# Reading a Helical Target: What a Small Binder Needs at Each Position

What is the target? It is an acyl-CoA dehydrogenase C-terminal domain-containing protein from Mycobacterium tuberculosis, and the sequence here may be one domain of it. The site is a mostly helical, largely greasy surface with a few charged residues, plus the target's C-terminal tail. The binder is a 94-residue minibinder. Every structure and every outcome below is computed, not measured, so whether any design really binds is unknown.

Target sequence: QMCIRDRALTDVQGMAAALTGYLMAAQQDVTSLYKVGLGSVRFLMSVGDLIIGWLLQRQAAVAVAALDAGATGDERSFYEGKVAVASFFAKNFLPLLTSTREVIETLDNDIMELDEAAF

Starting design: SSEKVQAFLDQIEKIVEFDIILVPEDDKEIKRALKEVEKEIKKLKKAIKDDDFDAALEALAKLQAEAAKVLKLNGYGEPDHPVRPKKKPKELSN

The two are predicted to dock like this:
Amino acid sequence: QMCIRDRALTDVQGMAAALTGYLMAAQQDVTSLYKVGLGSVRFLMSVGDLIIGWLLQRQAAVAVAALDAGATGDERSFYEGKVAVASFFAKNFLPLLTSTREVIETLDNDIMELDEAAF
Amino acid sequence: SSEKVQAFLDQIEKIVEFDIILVPEDDKEIKRALKEVEKEIKKLKKAIKDDDFDAALEALAKLQAEAAKVLKLNGYGEPDHPVRPKKKPKELSN
Repeated sequence: QMCIRDRALTDVQGMAAALTGYLMAAQQDVTSLYKVGLGSVRFLMSVGDLIIGWLLQRQAAVAVAALDAGATGDERSFYEGKVAVASFFAKNFLPLLTSTREVIETLDNDIMELDEAAF
Repeated sequence: SSEKVQAFLDQIEKIVEFDIILVPEDDKEIKRALKEVEKEIKKLKKAIKDDDFDAALEALAKLQAEAAKVLKLNGYGEPDHPVRPKKKPKELSN
């Protein structure tokens, strides 16, 4: 059973694999390059979210160590906040990357091939 | 781990470099935004190496802002969200 952060990493790795595949396919079909352009920005946004989640988790690990060492008062409240924020981000934002991965993995060129008369 | 993140950022740099090559020469604004993305990736790599959390978050925010500018310039973002309602937590709408 995968943790939320492990699922998010797998999703972003899947996005990267899909874009690389479109690039490799361009050797046989140059229009496959359009799929790289169509998906790359959403991929970059997803990478940003993954790294934010990773950085927050690193801060939370430091916070947990301080709480285990007996932090009290305002210091304890600060570290508890760091743990809560990391958990909130992972639960509320990282699962959304799965749907973005599906979009990137199923890109087609229909919009690039559409006749101008249809606009 | 830090090593995995650095390798991952190296992959991202390659994808961005390819996107820059795809941009027609007369699309200067898109090309400039992608080059800013490259610049922010380098800053992010340095910030992570230095364990500078604030610098890493700043670089990520700028990276995502420049990527969003590319999306808007290509028309991908604005037409994709015409029906998404904007919700403000406690603030009243204008």

On the target, the greasy residues include L33, L44, M45, I51 and W54, the charged ones include D49 and R58, and the tail runs from I111 to F119. The starting design has no confident modelled pose, so we begin without a reliable view of its contacts.

## Helix 3 and the middle of the site

Take binder position 64, on helix 3. We cannot say what Q64 touches. The substitution is Q64E, a neutral side chain exchanged for an acid. Is this design better, worse or a tie?

Prediction: worse. The starting design remains the running best. E64 has no confident pose either, so contacts cannot explain the drop.

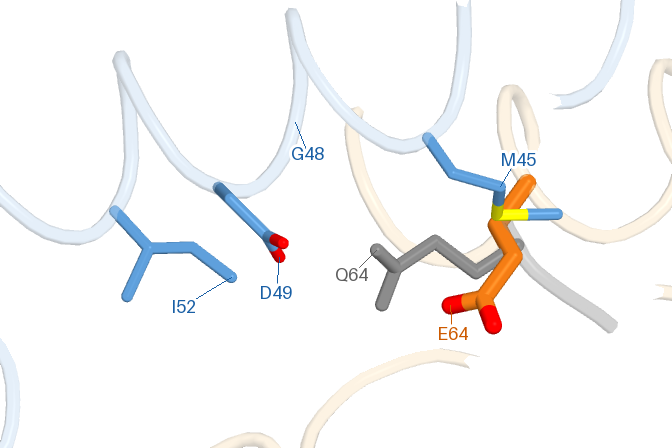
Close-up of Q64E, with the old side chain gray, the new one orange and target residues M45, G48, D49 and I52 blue. In every panel, a dashed line is a polar contact in that particular model; only those that persist from model to model count as bonds in the text.

Now two substitutions arrive together on helix 3, Q64K and N74R. Both put a positive charge where a neutral side chain was, and the old contacts are again unknown. What is the net effect on binding?

Prediction: a net gain. Both substitutions are carried forward. K64 rests against target M45 and forms a salt bridge with target D49, while the side chain of R74 hydrogen-bonds to the backbone of target G37. A positive charge probably suits the acidic D49, though the pair is untested separately.

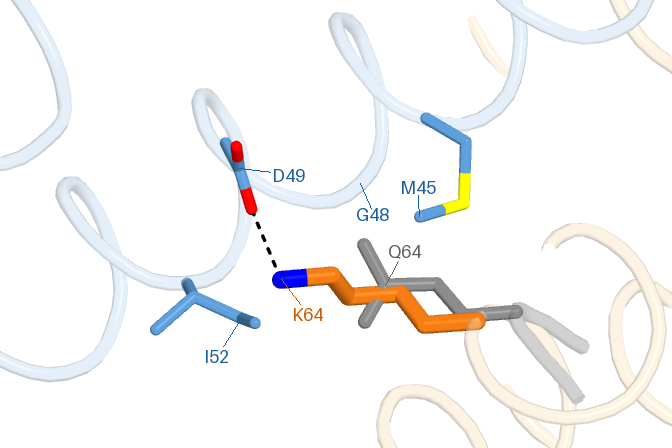
Close-up of Q64K beside target residues M45, G48, D49 and I52.

Next come four: I12G and F18V on helix 1, F53W and R74N on helix 3. In the running best, I12 sits on target F43 and V47, F18 on L23, L33 and V36, and F53 on L55 and Q59. R74 holds the backbone of G37. Suppose someone swaps in all four. Is that an upgrade for binding?

Prediction: no, a downgrade. The running best is unchanged. The confident pose disappears, leaving no new contacts to read. Lost greasy bulk at 12 and 18 may contribute, but nothing here separates the four.

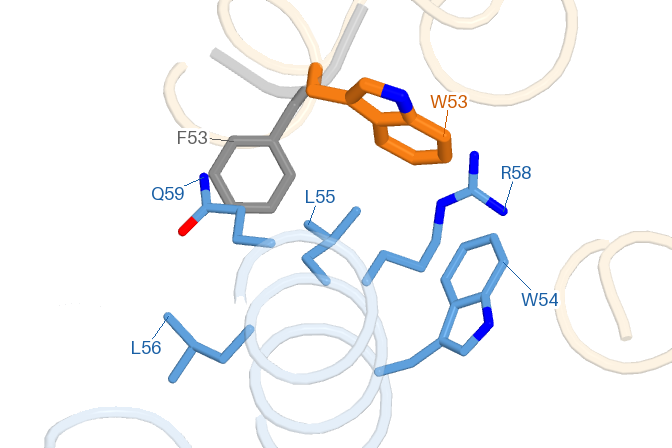
Close-up of F53W near target residues W54, L55, L56, R58 and Q59.

Binder L63, also on helix 3, leans on target L44. The substitution is L63F. Is it worth pursuing for binding?

Prediction: not for binding; it comes out about the same. The running best keeps L63. F63 holds L44 and adds G48, but binder V37 and A67 let go of L44, and R84 loses its hydrogen bond to the backbone of M112. Gains and losses plausibly cancel.

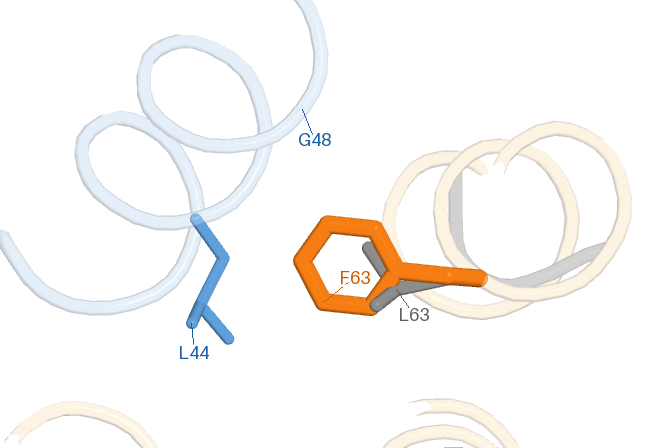
Close-up of L63F against target residues L44 and G48.

## Helix 1, helix 4 and the target's tail

Four substitutions again: Q11I and I12A on helix 1, V83E and P85L on helix 4. Q11 only grazes target A16 and T20, and I12 sits on F43 and V47. V83 brushes F119, and P85 rests on L38 and M112. Is binding preserved, improved or reduced?

Prediction: improved, by a large margin. All four join the running best. I11 now lies against A16 and F43, A12 merely skims F43 and L44, E83 sits on F119, and L85 meets I111. Elsewhere, A67 gives up L44 and R84 its contacts with I111. Greasy I11 probably suits its neighbors better than a polar glutamine, but the credit belongs to the group.

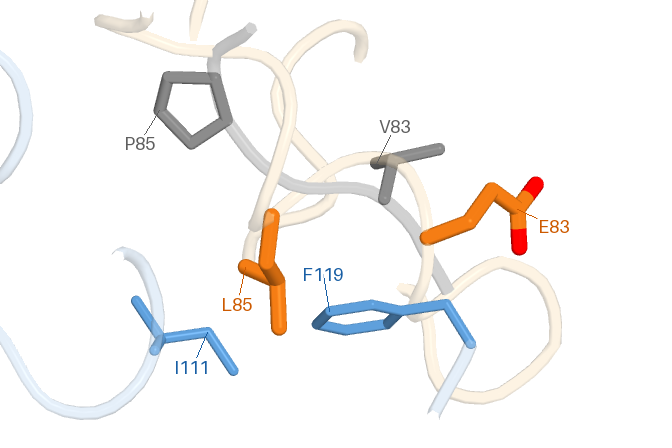
Close-up of P85L and V83E near target residues I111 and F119, with the old binder laid onto the new pose.

## The loop beside R58

Binder D51 sits in the loop between helices 2 and 3, in a salt bridge with target R58. The substitution is D51V. Is this design worse at binding the target than the running best?

Prediction: yes, far worse. D51 stays. V51 only grazes R58, and binder V37 loses L44. Valine has no charge to offer an arginine, which is the likely reason, and here the substitution stands alone.

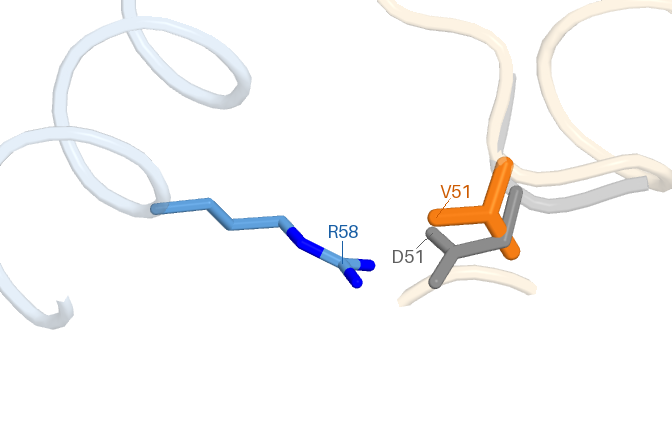
Close-up of D51V beside target residue R58.

## From the start of helix 1 to the closing loop

Two substitutions sit far apart in the chain: V5I on helix 1 and K86Q on helix 4. V5 lies on target I51 and W54. K86 hydrogen-bonds through its side chain to the backbone of M112 and L114, and rests on M112 and F119. Better, worse or a tie?

Prediction: better. Both are carried forward. I5 keeps the same two neighbors, Q86 just touches M112, and binder L92 drops L33. On paper that is less contact, so the contacts do not explain the gain.

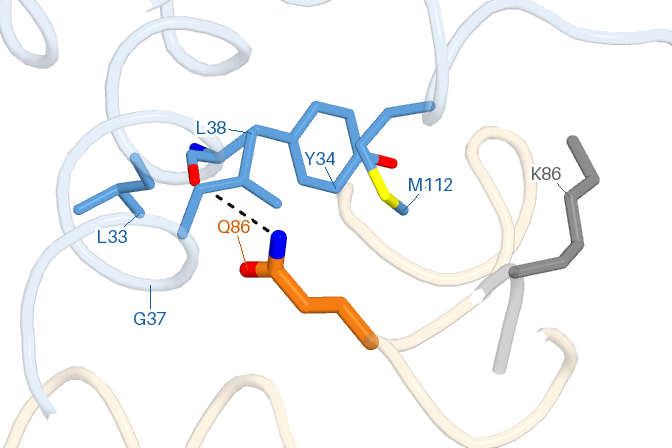
Close-up of K86Q near target residues L33, Y34, G37, L38 and M112, with the old binder laid onto the new pose.

Consider L60S and L63V on helix 3, E83K on helix 4 and L92V in the closing loop. L60 covers target G48, I51 and I52, L63 skims L44, E83 skims F119, and L92 rests on V30 and Y34. What is the net effect of all four?

Prediction: a net loss in binding. The running best stands. S60 keeps I51 and I52 but drops G48, V63 still skims L44, K83 sits more firmly on F119, and V92 shifts to L33. Elsewhere, S2 loses W54 and I11 loses F43. Small, polar serine probably serves this greasy patch less well than leucine, though it is one change of four.

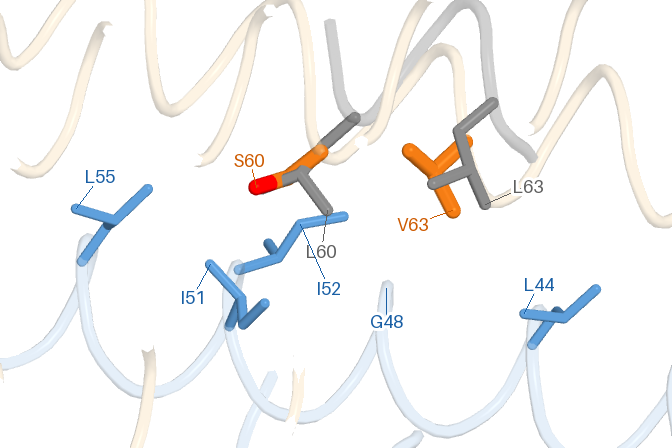
Close-up of L60S and L63V near target residues L44, G48, I51, I52 and L55.

Now L34M on helix 2, Y76W in a loop, and L85A and Q86N on helix 4. L34 brushes target V41, Y76 brushes G37 and L38, L85 lies on I111, and Q86 grazes M112. Is this combination an upgrade?

Prediction: no, a downgrade. None is kept. W76 settles on G37 and L38, but M34 and A85 hold nothing steadily, and N86 only grazes F119. Alanine is probably too small to replace leucine at I111, though the others may matter too.

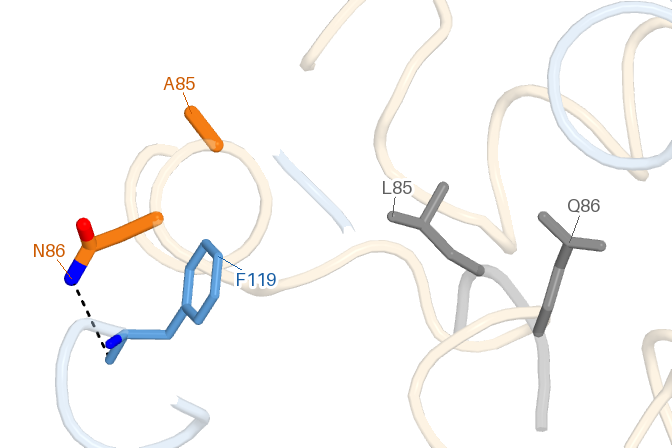
Close-up of Q86N and L85A near target residue F119, with the old binder laid onto the new pose.

A12I and Q86K come as a pair. A12 lightly touches target F43 and L44, and Q86 lightly touches M112. Is this design worth pursuing for binding?

Prediction: no, it binds worse. A12 and Q86 remain. Yet I12 now packs against F43, L44 and V47, while K86 hydrogen-bonds to the backbone of M112 and L114 and rests on E116 and F119. V16 does lose L44, but contact mostly grows, so the contacts leave this result unexplained.

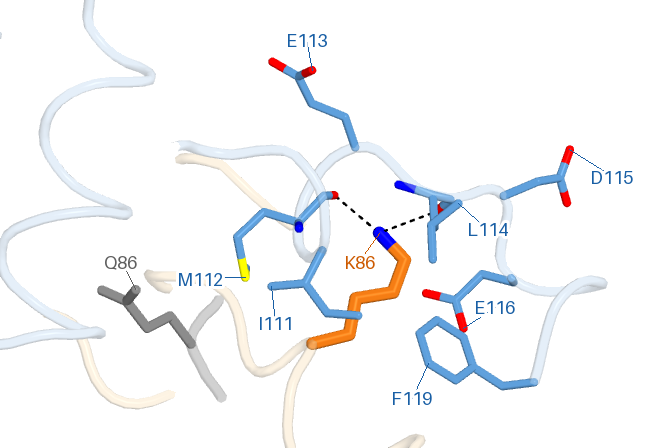
Close-up of Q86K near target residues including M112, L114, E116 and F119, with the old binder laid onto the new pose.

Four more: I11T and L22G on helix 1, E83N on helix 4, L92K in the closing loop. I11 sits on target A16 and F43, L22 on L33, and L92 on V30 and Y34, while E83 grazes F119. Is binding preserved, improved or reduced?

Prediction: reduced. The running best is unchanged. T11 keeps F43 but loses A16, and G22, N83 and K92 make no lasting contact. Trading greasy bulk for small or polar side chains is the likely fault, without saying which trade costs most.

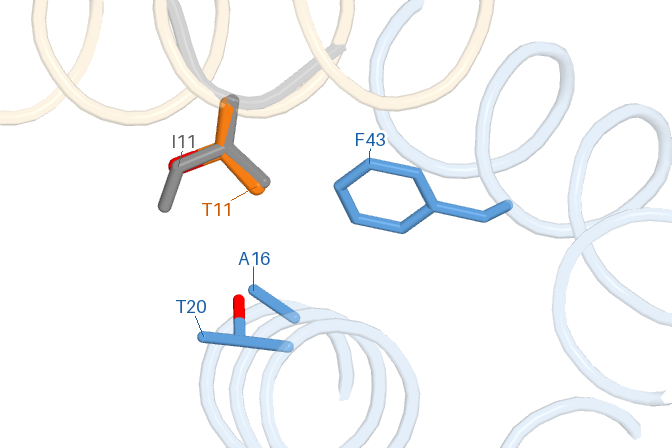
Close-up of I11T near target residues A16, T20 and F43.

Next, D19S on helix 1 with Q86K on helix 4. D19 hydrogen-bonds to target S40 and lies against it, and Q86 grazes M112. Is this design worse than the running best?

Prediction: yes, far worse. Neither is kept. S19 retains the hydrogen bond to S40, and K86 only grazes F119. V37 loses L44, while L71 gains R42 and Y76 gains L38. Changes this modest do not account for so large a drop.

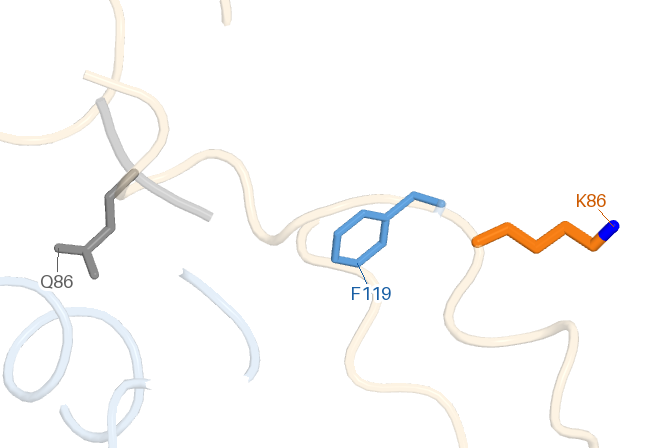
Close-up of Q86K near target residue F119, with the old binder laid onto the new pose.

## Helices 1 and 3 against the greasy face

Binder I11 rests on target A16 and F43. This time the substitution is I11Q, by itself. Better, worse or a tie?

Prediction: worse. I11 stays. Q11 just brushes A16 and loses F43, although L22 picks up V36. A polar side chain probably gains little from these greasy neighbors.

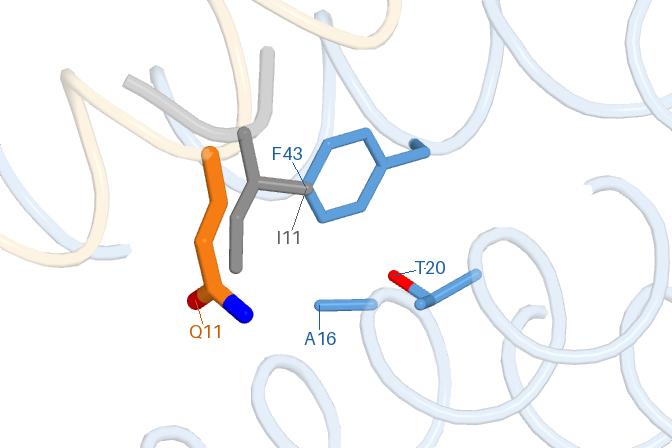
Close-up of I11Q near target residues A16, T20 and F43.

K64F on helix 3 comes with Q86R on helix 4. K64 lies on target M45 and pairs with D49, and Q86 grazes M112. What is the net effect?

Prediction: a large net loss in binding. K64 and Q86 stay. F64 covers M45, G48 and I52, and R86 sits on M112 and hydrogen-bonds to the backbone of L114. F8, I41 and I48 gain contacts too, while V16 loses L44. The missing charge pair with D49 is a likely cause, but R86 cannot be ruled out.

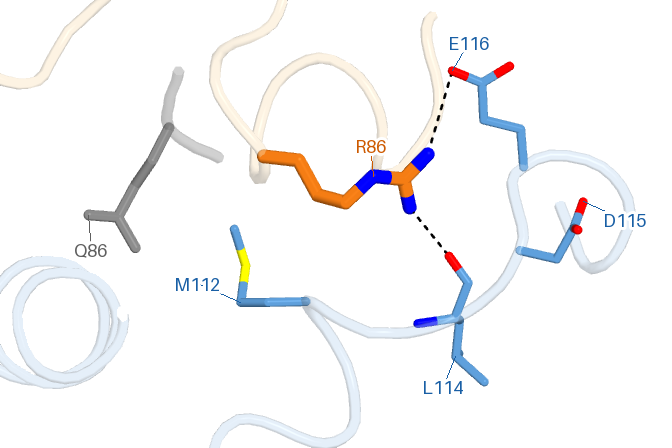
Close-up of Q86R near target residues M112, L114, D115 and E116, with the old binder laid onto the new pose.

Binder F8, on helix 1, touches target L9, V12, Q13 and L50. The substitution is F8L. Is it an upgrade for binding?

Prediction: yes, an upgrade, and L8 is carried forward. L8 keeps V12 and Q13. Around it, I5 gains L50, A12 gains F43 and binder L44 gains I51, while I11 loses F43. A smaller greasy side chain may simply fit better here.

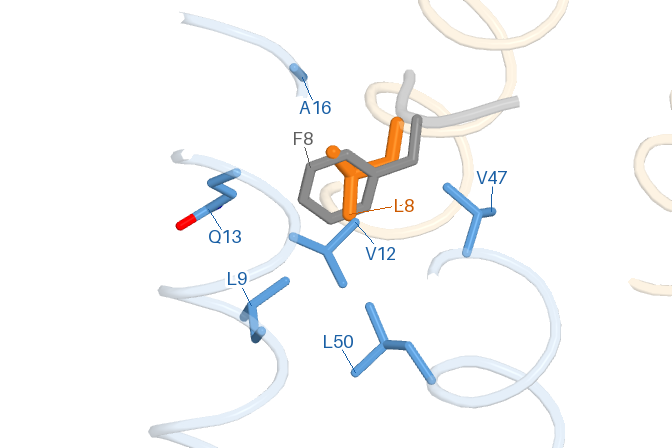
Close-up of F8L near target residues L9, V12, Q13, A16, V47 and L50.

S1N and D19F come together. S1 grazes target W54, and D19 hydrogen-bonds to S40. Is this design worth pursuing?

Prediction: no, it binds worse. S1 and D19 stay. N1 grazes L9 and W54, and F19 lies on G37 and S40 without the hydrogen bond. K4 and I15 gain contacts, but Y76 loses L38 and R42, and P82 loses F119. Phenylalanine's side chain cannot hydrogen-bond to S40 as aspartate's does, a probable part of the cost.

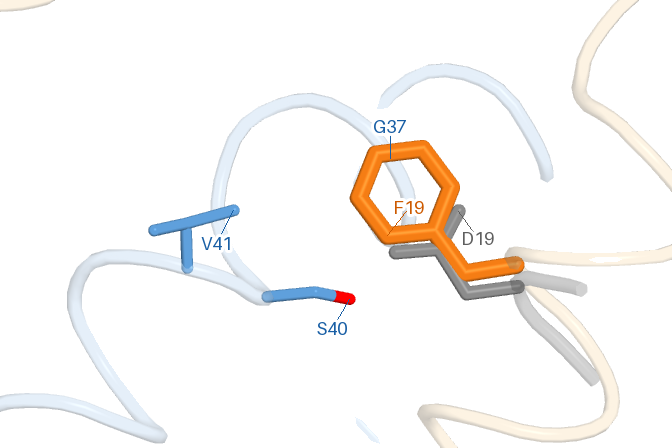
Close-up of D19F near target residues G37, S40 and V41.

Last, binder A67, on helix 3, rests on target M45. The substitution is A67F. Is binding preserved, improved or reduced?

Prediction: reduced, by a large margin. A67 stays. F67 reaches both L44 and M45, and K4 and K64 gain contacts, but A12 loses F43, V37 loses L44 and binder L44 loses I51. The ring is probably too bulky for this spot.

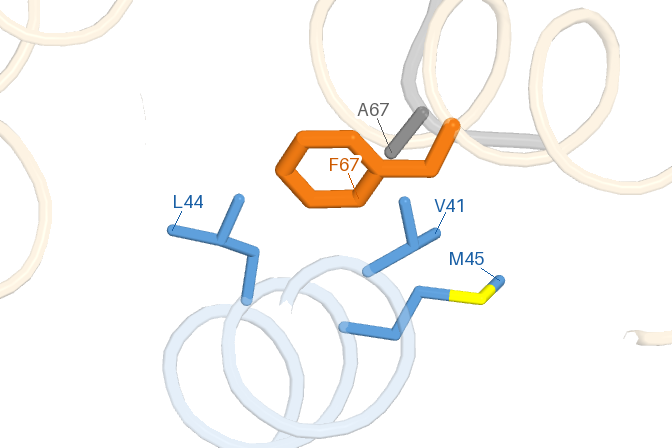
Close-up of A67F near target residues V41, L44 and M45.

The overall best is therefore the design with F8L, carrying V5I, Q11I, I12A, Q64K, N74R, V83E, P85L and K86Q as well. It is predicted to be far better than the start, with a confident interface.

Final design: SSEKIQALLDIAEKIVEFDIILVPEDDKEIKRALKEVEKEIKKLKKAIKDDDFDAALEALAKLKAEAAKVLKLRGYGEPDHPERLQKKPKELSN

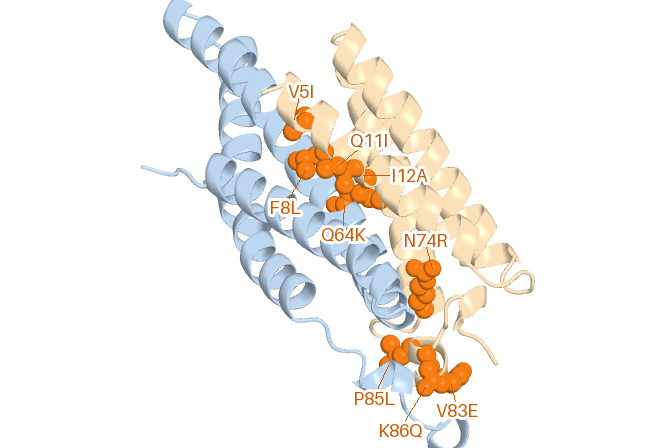
The whole final complex, target pale blue and binder pale orange, with the side chains that differ from the start as orange spheres.

## What this target wants from a binder

Which positions carry the interface? On helix 1, the predictions favor greasy side chains of the right size. Isoleucine at 11 beats glutamine on its own, and leucine at 8 beats phenylalanine. Alanine at 12 does well, but only in company with other changes.

Charges belong where the target answers them. D51 faces R58, and losing it alone is predicted to be very costly. K64 faces D49: acid there fares worse than the original glutamine, and phenylalanine fares badly in a paired design. D19 meets S40, and both designs that replace it lose ground, each with a second change aboard.

On helix 3, keep position 67 small, since phenylalanine alone is far worse. Position 63 tolerates phenylalanine. Leucine at 60 looks sensible over I51 and I52, though serine was tried only within a group.

Near the tail, L85 on I111, E83 by F119 and Q86 by M112 all belong to the best design, but none is tested alone. In the final model, Q86 hydrogen-bonds to the backbone of I111, M112 and L114. L92, on V30 and Y34, likewise appears worth keeping.

What should a designer avoid? The predictions argue against breaking a charge pair, putting polar groups against greasy neighbors, and adding bulk merely to gain contacts. Several designs here touch more of the target and are still predicted to bind worse.